# Editing a nanobody against a Pseudomonas DUF5348 protein

The target was a DUF5348 domain-containing protein from Pseudomonas: MAEQFEPEKTYALHYEGDRLGVVRKGLYYEGPEAWQVGEIKDGTFYYNGKSAGTIEGLIVTRTEPKPVTMLRLVPLEE

The starting nanobody, numbered sequentially rather than by an antibody scheme: EVQLVESGGGVVQPGRSLRLSCAASGFTYDDYIDHWVRQAPGKGLEWIGNIASSGTTYYNPSLKSLVTISRDDSTNTLYLQMNSLRAEDTAIYYCARKVIFPPGYRREVYWGKGTLVTVSS

All structures and shifts in binding described here were computed predictions, and none was checked by experiment.

## Variant 1: A96->G

The binder's A96, at the base of CDR3, rested against target W35. The calculation disfavored glycine, so the starting sequence remained the working design. No reliable pose emerged, but the missing methyl group may have left a gap beside the tryptophan.

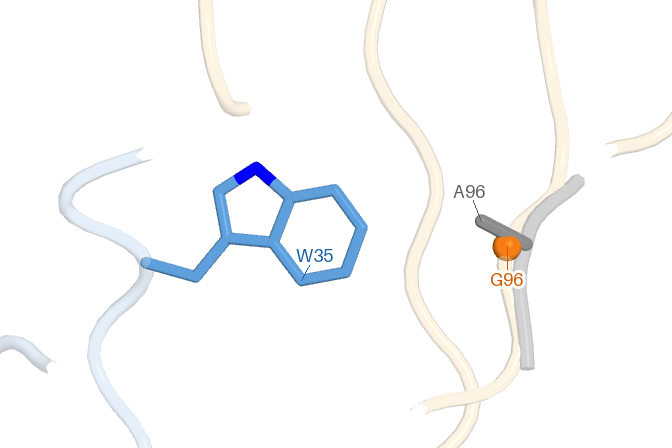
A96->G beside target W35, with the old side chain gray, the new one orange and target residues blue. These views use one predicted model apiece and draw its polar contacts as dashes; the text counts only contacts that most of the models share.

## Variant 2: H35->R

In CDR1, the binder's H35 also lay against target W35. Arginine was strongly disfavored and was discarded. The complex could not be modelled with confidence; a long, charged side chain probably fitted poorly where a compact ring had been.

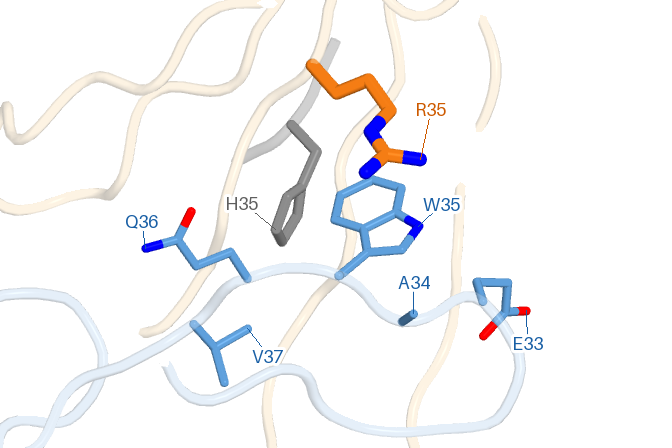
H35->R with target E33, A34, W35, Q36 and V37.

## Variant 3: R107->Y

R107 in CDR3 touched target P32 and formed a salt bridge with target E33. The calculation favored tyrosine, which entered the working design.

Y107 lay against target E30. Binder G104 gained a backbone hydrogen bond to target R62, and binder I33 and P103 met target Y47 and P67, respectively. Binder I100 and P102 lost target P65, and P102 also lost target P67. The aromatic ring may have seated the loop well enough to outweigh the lost salt bridge.

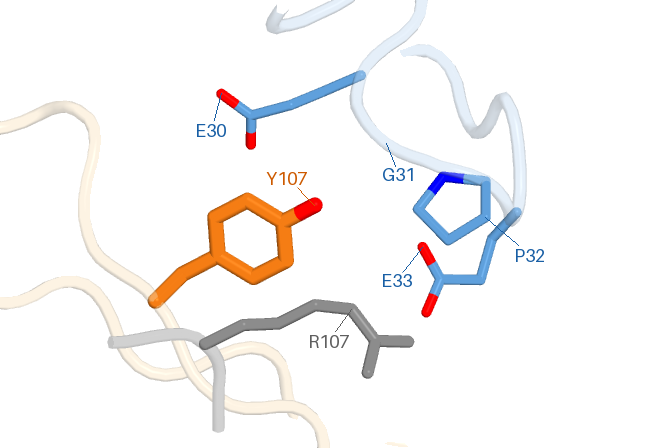
R107->Y with target E30, G31, P32 and E33.

## Variant 4: Y105->F

The CDR3 residue Y105 contacted target Y15, L20 and T69. The calculation was indifferent to phenylalanine, and tyrosine stayed. F105 kept those neighbors and added target R62 and L71, while binder I33 lost target Y47. The hydroxyl appeared to contribute little.

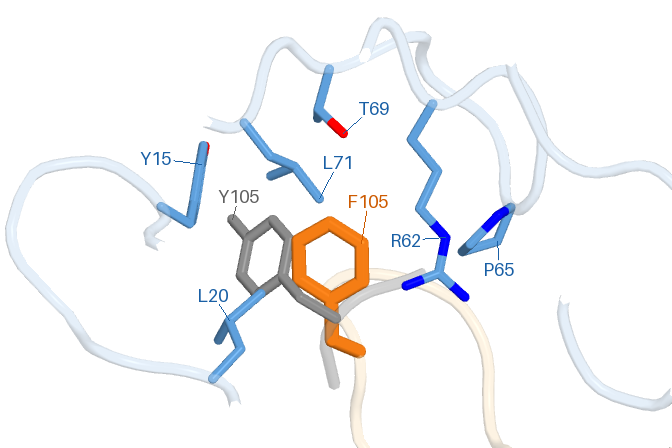
Y105->F among target Y15, L20, R62, T69 and L71.

## Variant 5: Y107->K

The binder's newly adopted Y107 leaned on target E30. Lysine was disfavored, so the working design kept tyrosine.

K107 still touched target E30, but the surrounding contacts reverted to the pattern seen with arginine, and binder G104 lost its bond to target R62. With both basic residues trailing tyrosine, a ring probably mattered more than positive charge, despite the nearby glutamates.

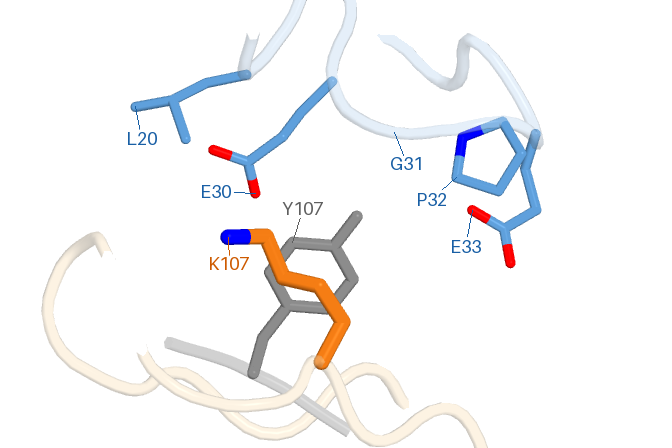
Y107->K with target L20, E30, G31, P32 and E33.

## Variant 6: Y105->P

Binder Y105 still sat against target Y15, L20 and T69. Proline was neither favored nor disfavored, and was not adopted. It retained target Y15 and L20, while binder I100 regained target P65. A smaller nonpolar residue seemed sufficient for this patch.

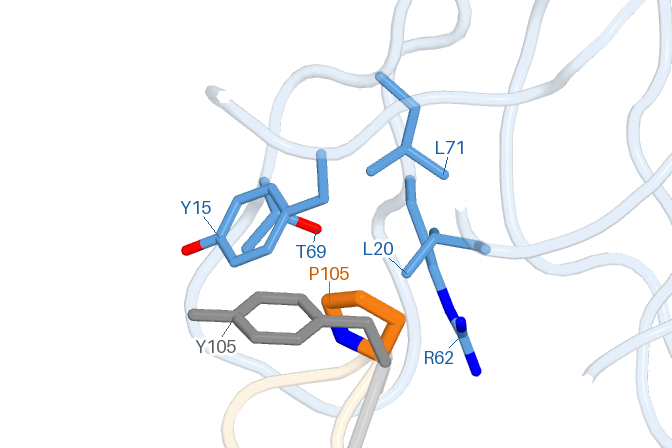
Y105->P among target Y15, L20, R62, T69 and L71.

## Variant 7: S53->D

In CDR2, S53 hydrogen-bonded to target N48 through both backbone and side chain. Aspartate was disfavored by the calculation and set aside.

D53 preserved those bonds and added a salt bridge to target K50, although binder T56 lost target G49. The cost of stripping water from a carboxylate may have exceeded what the ion pair returned.

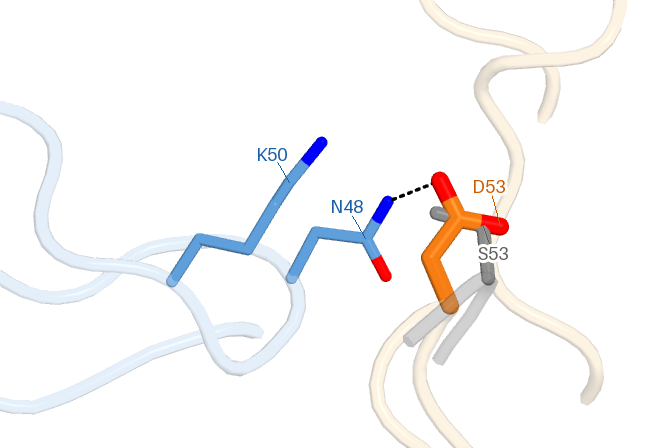
S53->D beside target N48 and K50.

## Variant 8: P103->G

P103 in CDR3 rested on target P67. Glycine was favored and was carried forward alongside Y107.

The G103 backbone hydrogen-bonded to the backbones of target P65 and K66, and also to target T69. Binder I100 again reached target P65. Proline has a constrained backbone and no amide hydrogen, so glycine probably supplied both the freedom and the donor needed to pair with this target loop.

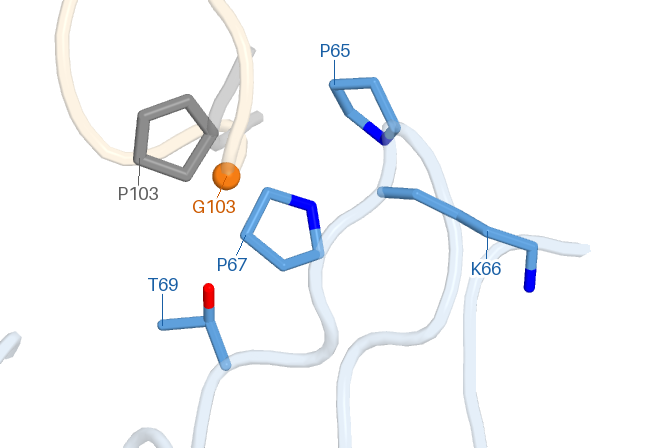
P103->G with target P65, K66, P67 and T69.

## Variant 9: G104->A

Next in CDR3, G104 made a backbone hydrogen bond to target R62. The calculation disfavored alanine, leaving the working design unchanged.

A104 lost that bond and only grazed target P67. Binder N50 and Y58 gained contacts, while binder I33, T56 and I100 lost some. The added methyl may have hindered the loop shape that reached target R62.

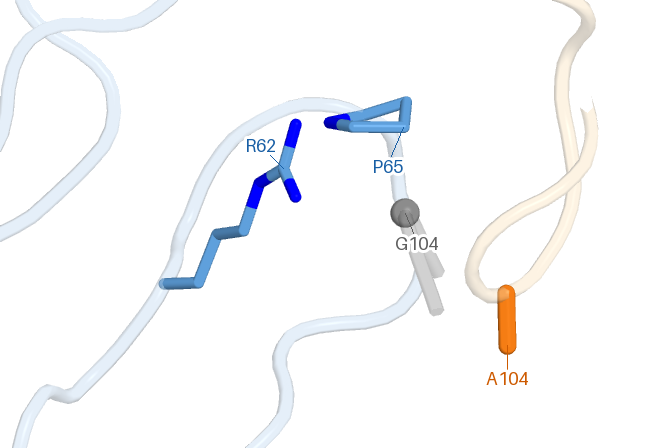
G104->A near target R62 and P65.

## Variant 10: V109->L

V109, late in CDR3, was among the residues surrounding target W35. Leucine was favored and joined G103 and Y107 in the working design.

L109 touched the same tryptophan and nothing changed elsewhere, so the contacts alone did not explain the gain. The larger hydrophobic side chain may have filled the space more snugly.

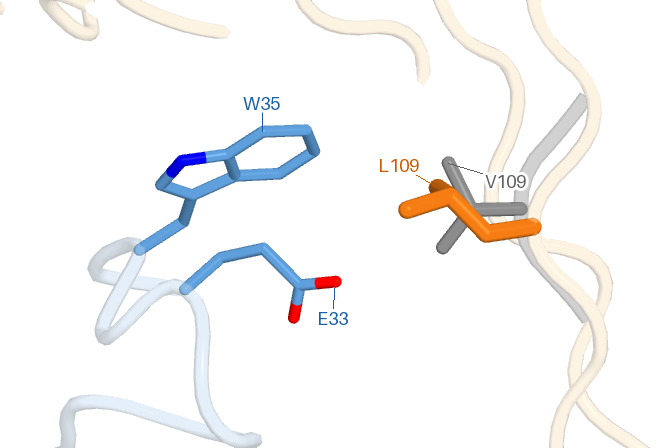
V109->L beside target E33 and W35.

## Variant 11: P102->E

In CDR3, P102 only brushed target P65, K66 and P67. The calculation strongly disfavored glutamate, and proline was retained.

E102 made marginal contact with target P65. Binder G103 and Y105 gained hydrogen bonds to target R62 and T69, respectively, but binder I33 lost target Y47, and binder Y58 traded packing on target V37 and G38 for E39. Proline may have been shaping the loop, or the charge may have been poorly accommodated.

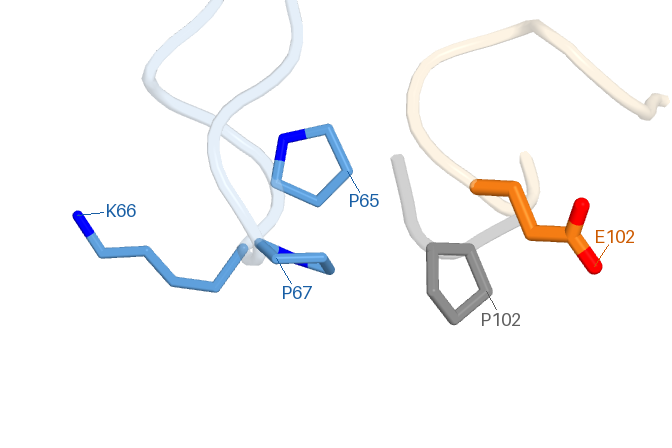
P102->E with target P65, K66 and P67.

## Variant 12: G104->A

Binder G104, still bonded to target R62, was changed to alanine again, now with L109 present. The edit was disfavored and dropped.

This time A104 met target Y15. Among other shifts, binder G103 lost its bond to target T69. The bond to target R62 vanished in both alanine variants, suggesting that it depended on glycine.

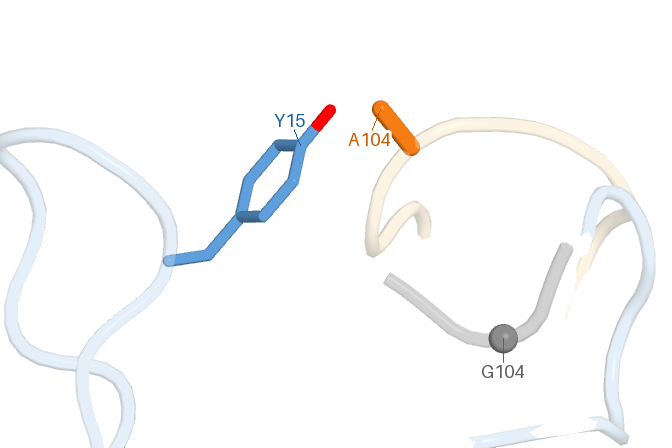
G104->A near target Y15, with the old binder laid onto the new pose.

## Variant 13: A52->G

A52 in CDR2 sat against target N48. Glycine made no clear difference to the calculation, so alanine stayed. G52 scarcely reached that asparagine, but binder S54 gained a hydrogen bond to its backbone and a contact with target K50, perhaps compensating.

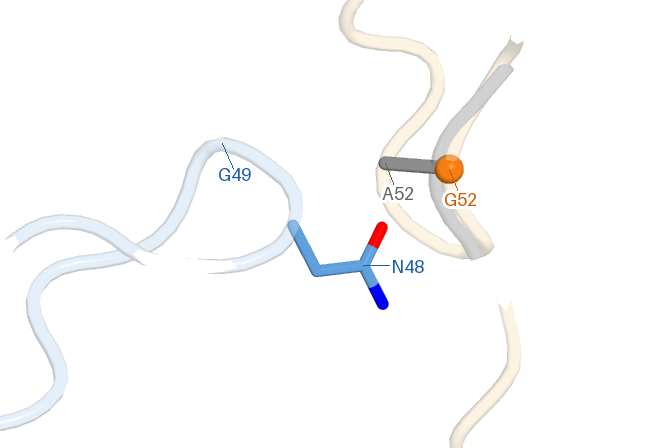
A52->G beside target N48 and G49.

## Variant 14: Y105->F

With G103 and L109 in place, binder Y105 touched target Y15 and L20. Phenylalanine came out about even and was not kept. It had the same partners, again suggesting that the hydroxyl was dispensable.

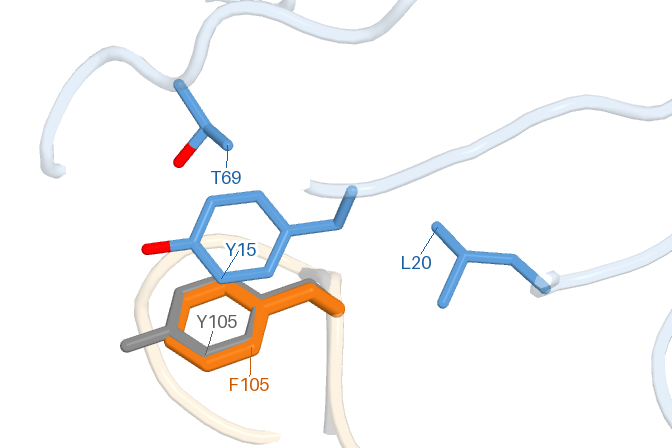
Y105->F with target Y15, L20 and T69.

## Variant 15: G103->P

The backbone of binder G103 was now bonded to target T69 and the backbone of target K66. Restoring proline was disfavored, and glycine remained.

P103 exchanged those bonds for contact with target P67, and binder Y58 lost target V37. This reversal supported the idea that backbone pairing lay behind glycine's advantage.

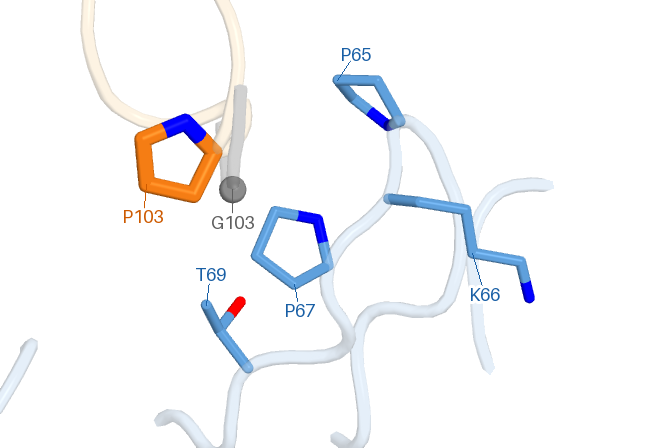
G103->P with target P65, K66, P67 and T69.

## Variant 16: S54->G

The CDR2 residue S54 hydrogen-bonded to the backbone of target G49. Glycine was neutral in the calculation, and the working design kept serine. G54 had no persistent target contact, so the bond was probably worth little more than one to water.

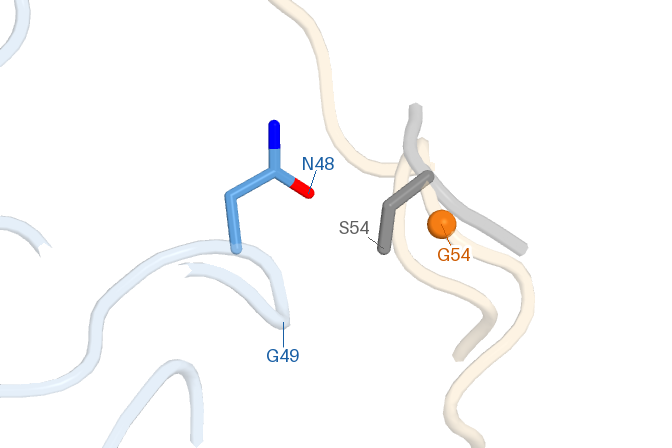
S54->G beside target N48 and G49.

## Variant 17: Y32->D

Y32 in CDR1 used its backbone to hydrogen-bond with target N48. The calculation disfavored aspartate, which was not carried forward.

D32 hardly touched target N48, and binder D31 also lost its bond there. Binder D30 and S54 formed new bonds to that asparagine, apparently without making up the loss. The tyrosine ring may have held CDR1 in position.

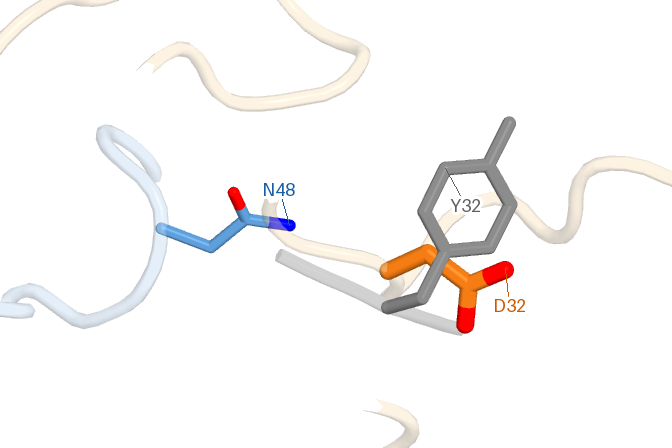
Y32->D beside target N48.

## Variant 18: S53->H

Binder S53 still held target N48 through backbone and side-chain hydrogen bonds. The calculation rated histidine about level with serine, which stayed.

H53 only skimmed target N48, so the contacts did not explain the tolerance. Serine's bonds seemed expendable, and aspartate's earlier penalty more likely came from its charge.

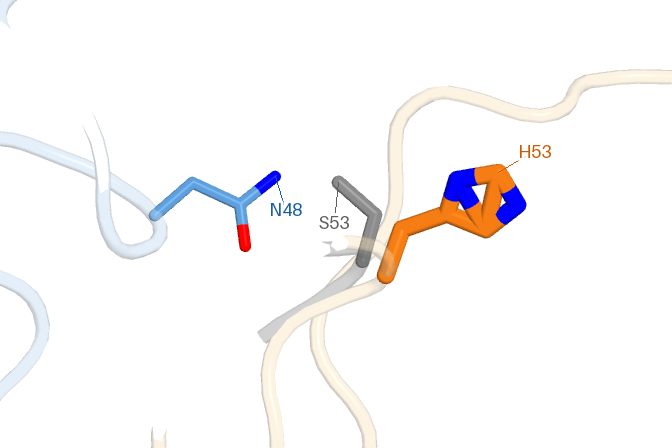
S53->H beside target N48.

## The final design: P103->G + R107->Y + V109->L

The best design overall was the working design established in variant 10: EVQLVESGGGVVQPGRSLRLSCAASGFTYDDYIDHWVRQAPGKGLEWIGNIASSGTTYYNPSLKSLVTISRDDSTNTLYLQMNSLRAEDTAIYYCARKVIFPGGYRYELYWGKGTLVTVSS

The calculation strongly favored it over the starting nanobody, although its interface was predicted with only moderate confidence.

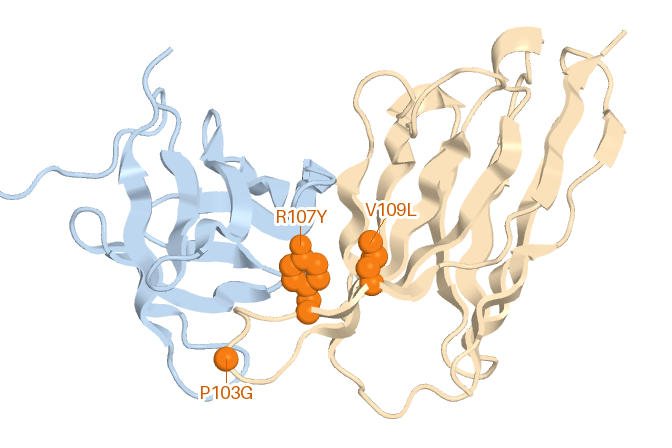
The final complex, with the target pale blue, the binder pale orange and side chains that differ from the start as orange spheres.

## What the predictions favored against this target

The predictions favored close, largely hydrophobic packing around target W35, supplied by binder H35, V37, W47, A96, L109 and W111. Leucine was preferred to valine at 109, whereas glycine at 96 and especially arginine at 35 were edits to avoid.

In CDR3, they favored proline over glutamate at 102, and glycines at 103 and 104, whose backbones reached target K66, T69 and R62. Proline at 103 and alanine at 104 both weakened predicted binding. Beside target E30, binder position 107 did better with tyrosine than with either basic residue. Position 105 accepted tyrosine, phenylalanine or proline against target Y15 and L20.

Around target N48, the predictions favored keeping binder Y32 and avoiding aspartate at 32 and 53, while tolerating glycine at 52 or 54 and histidine at 53. Every edit that introduced a charged side chain was disfavored, even one that added a salt bridge. The predicted gains appeared to come from packing and backbone fit.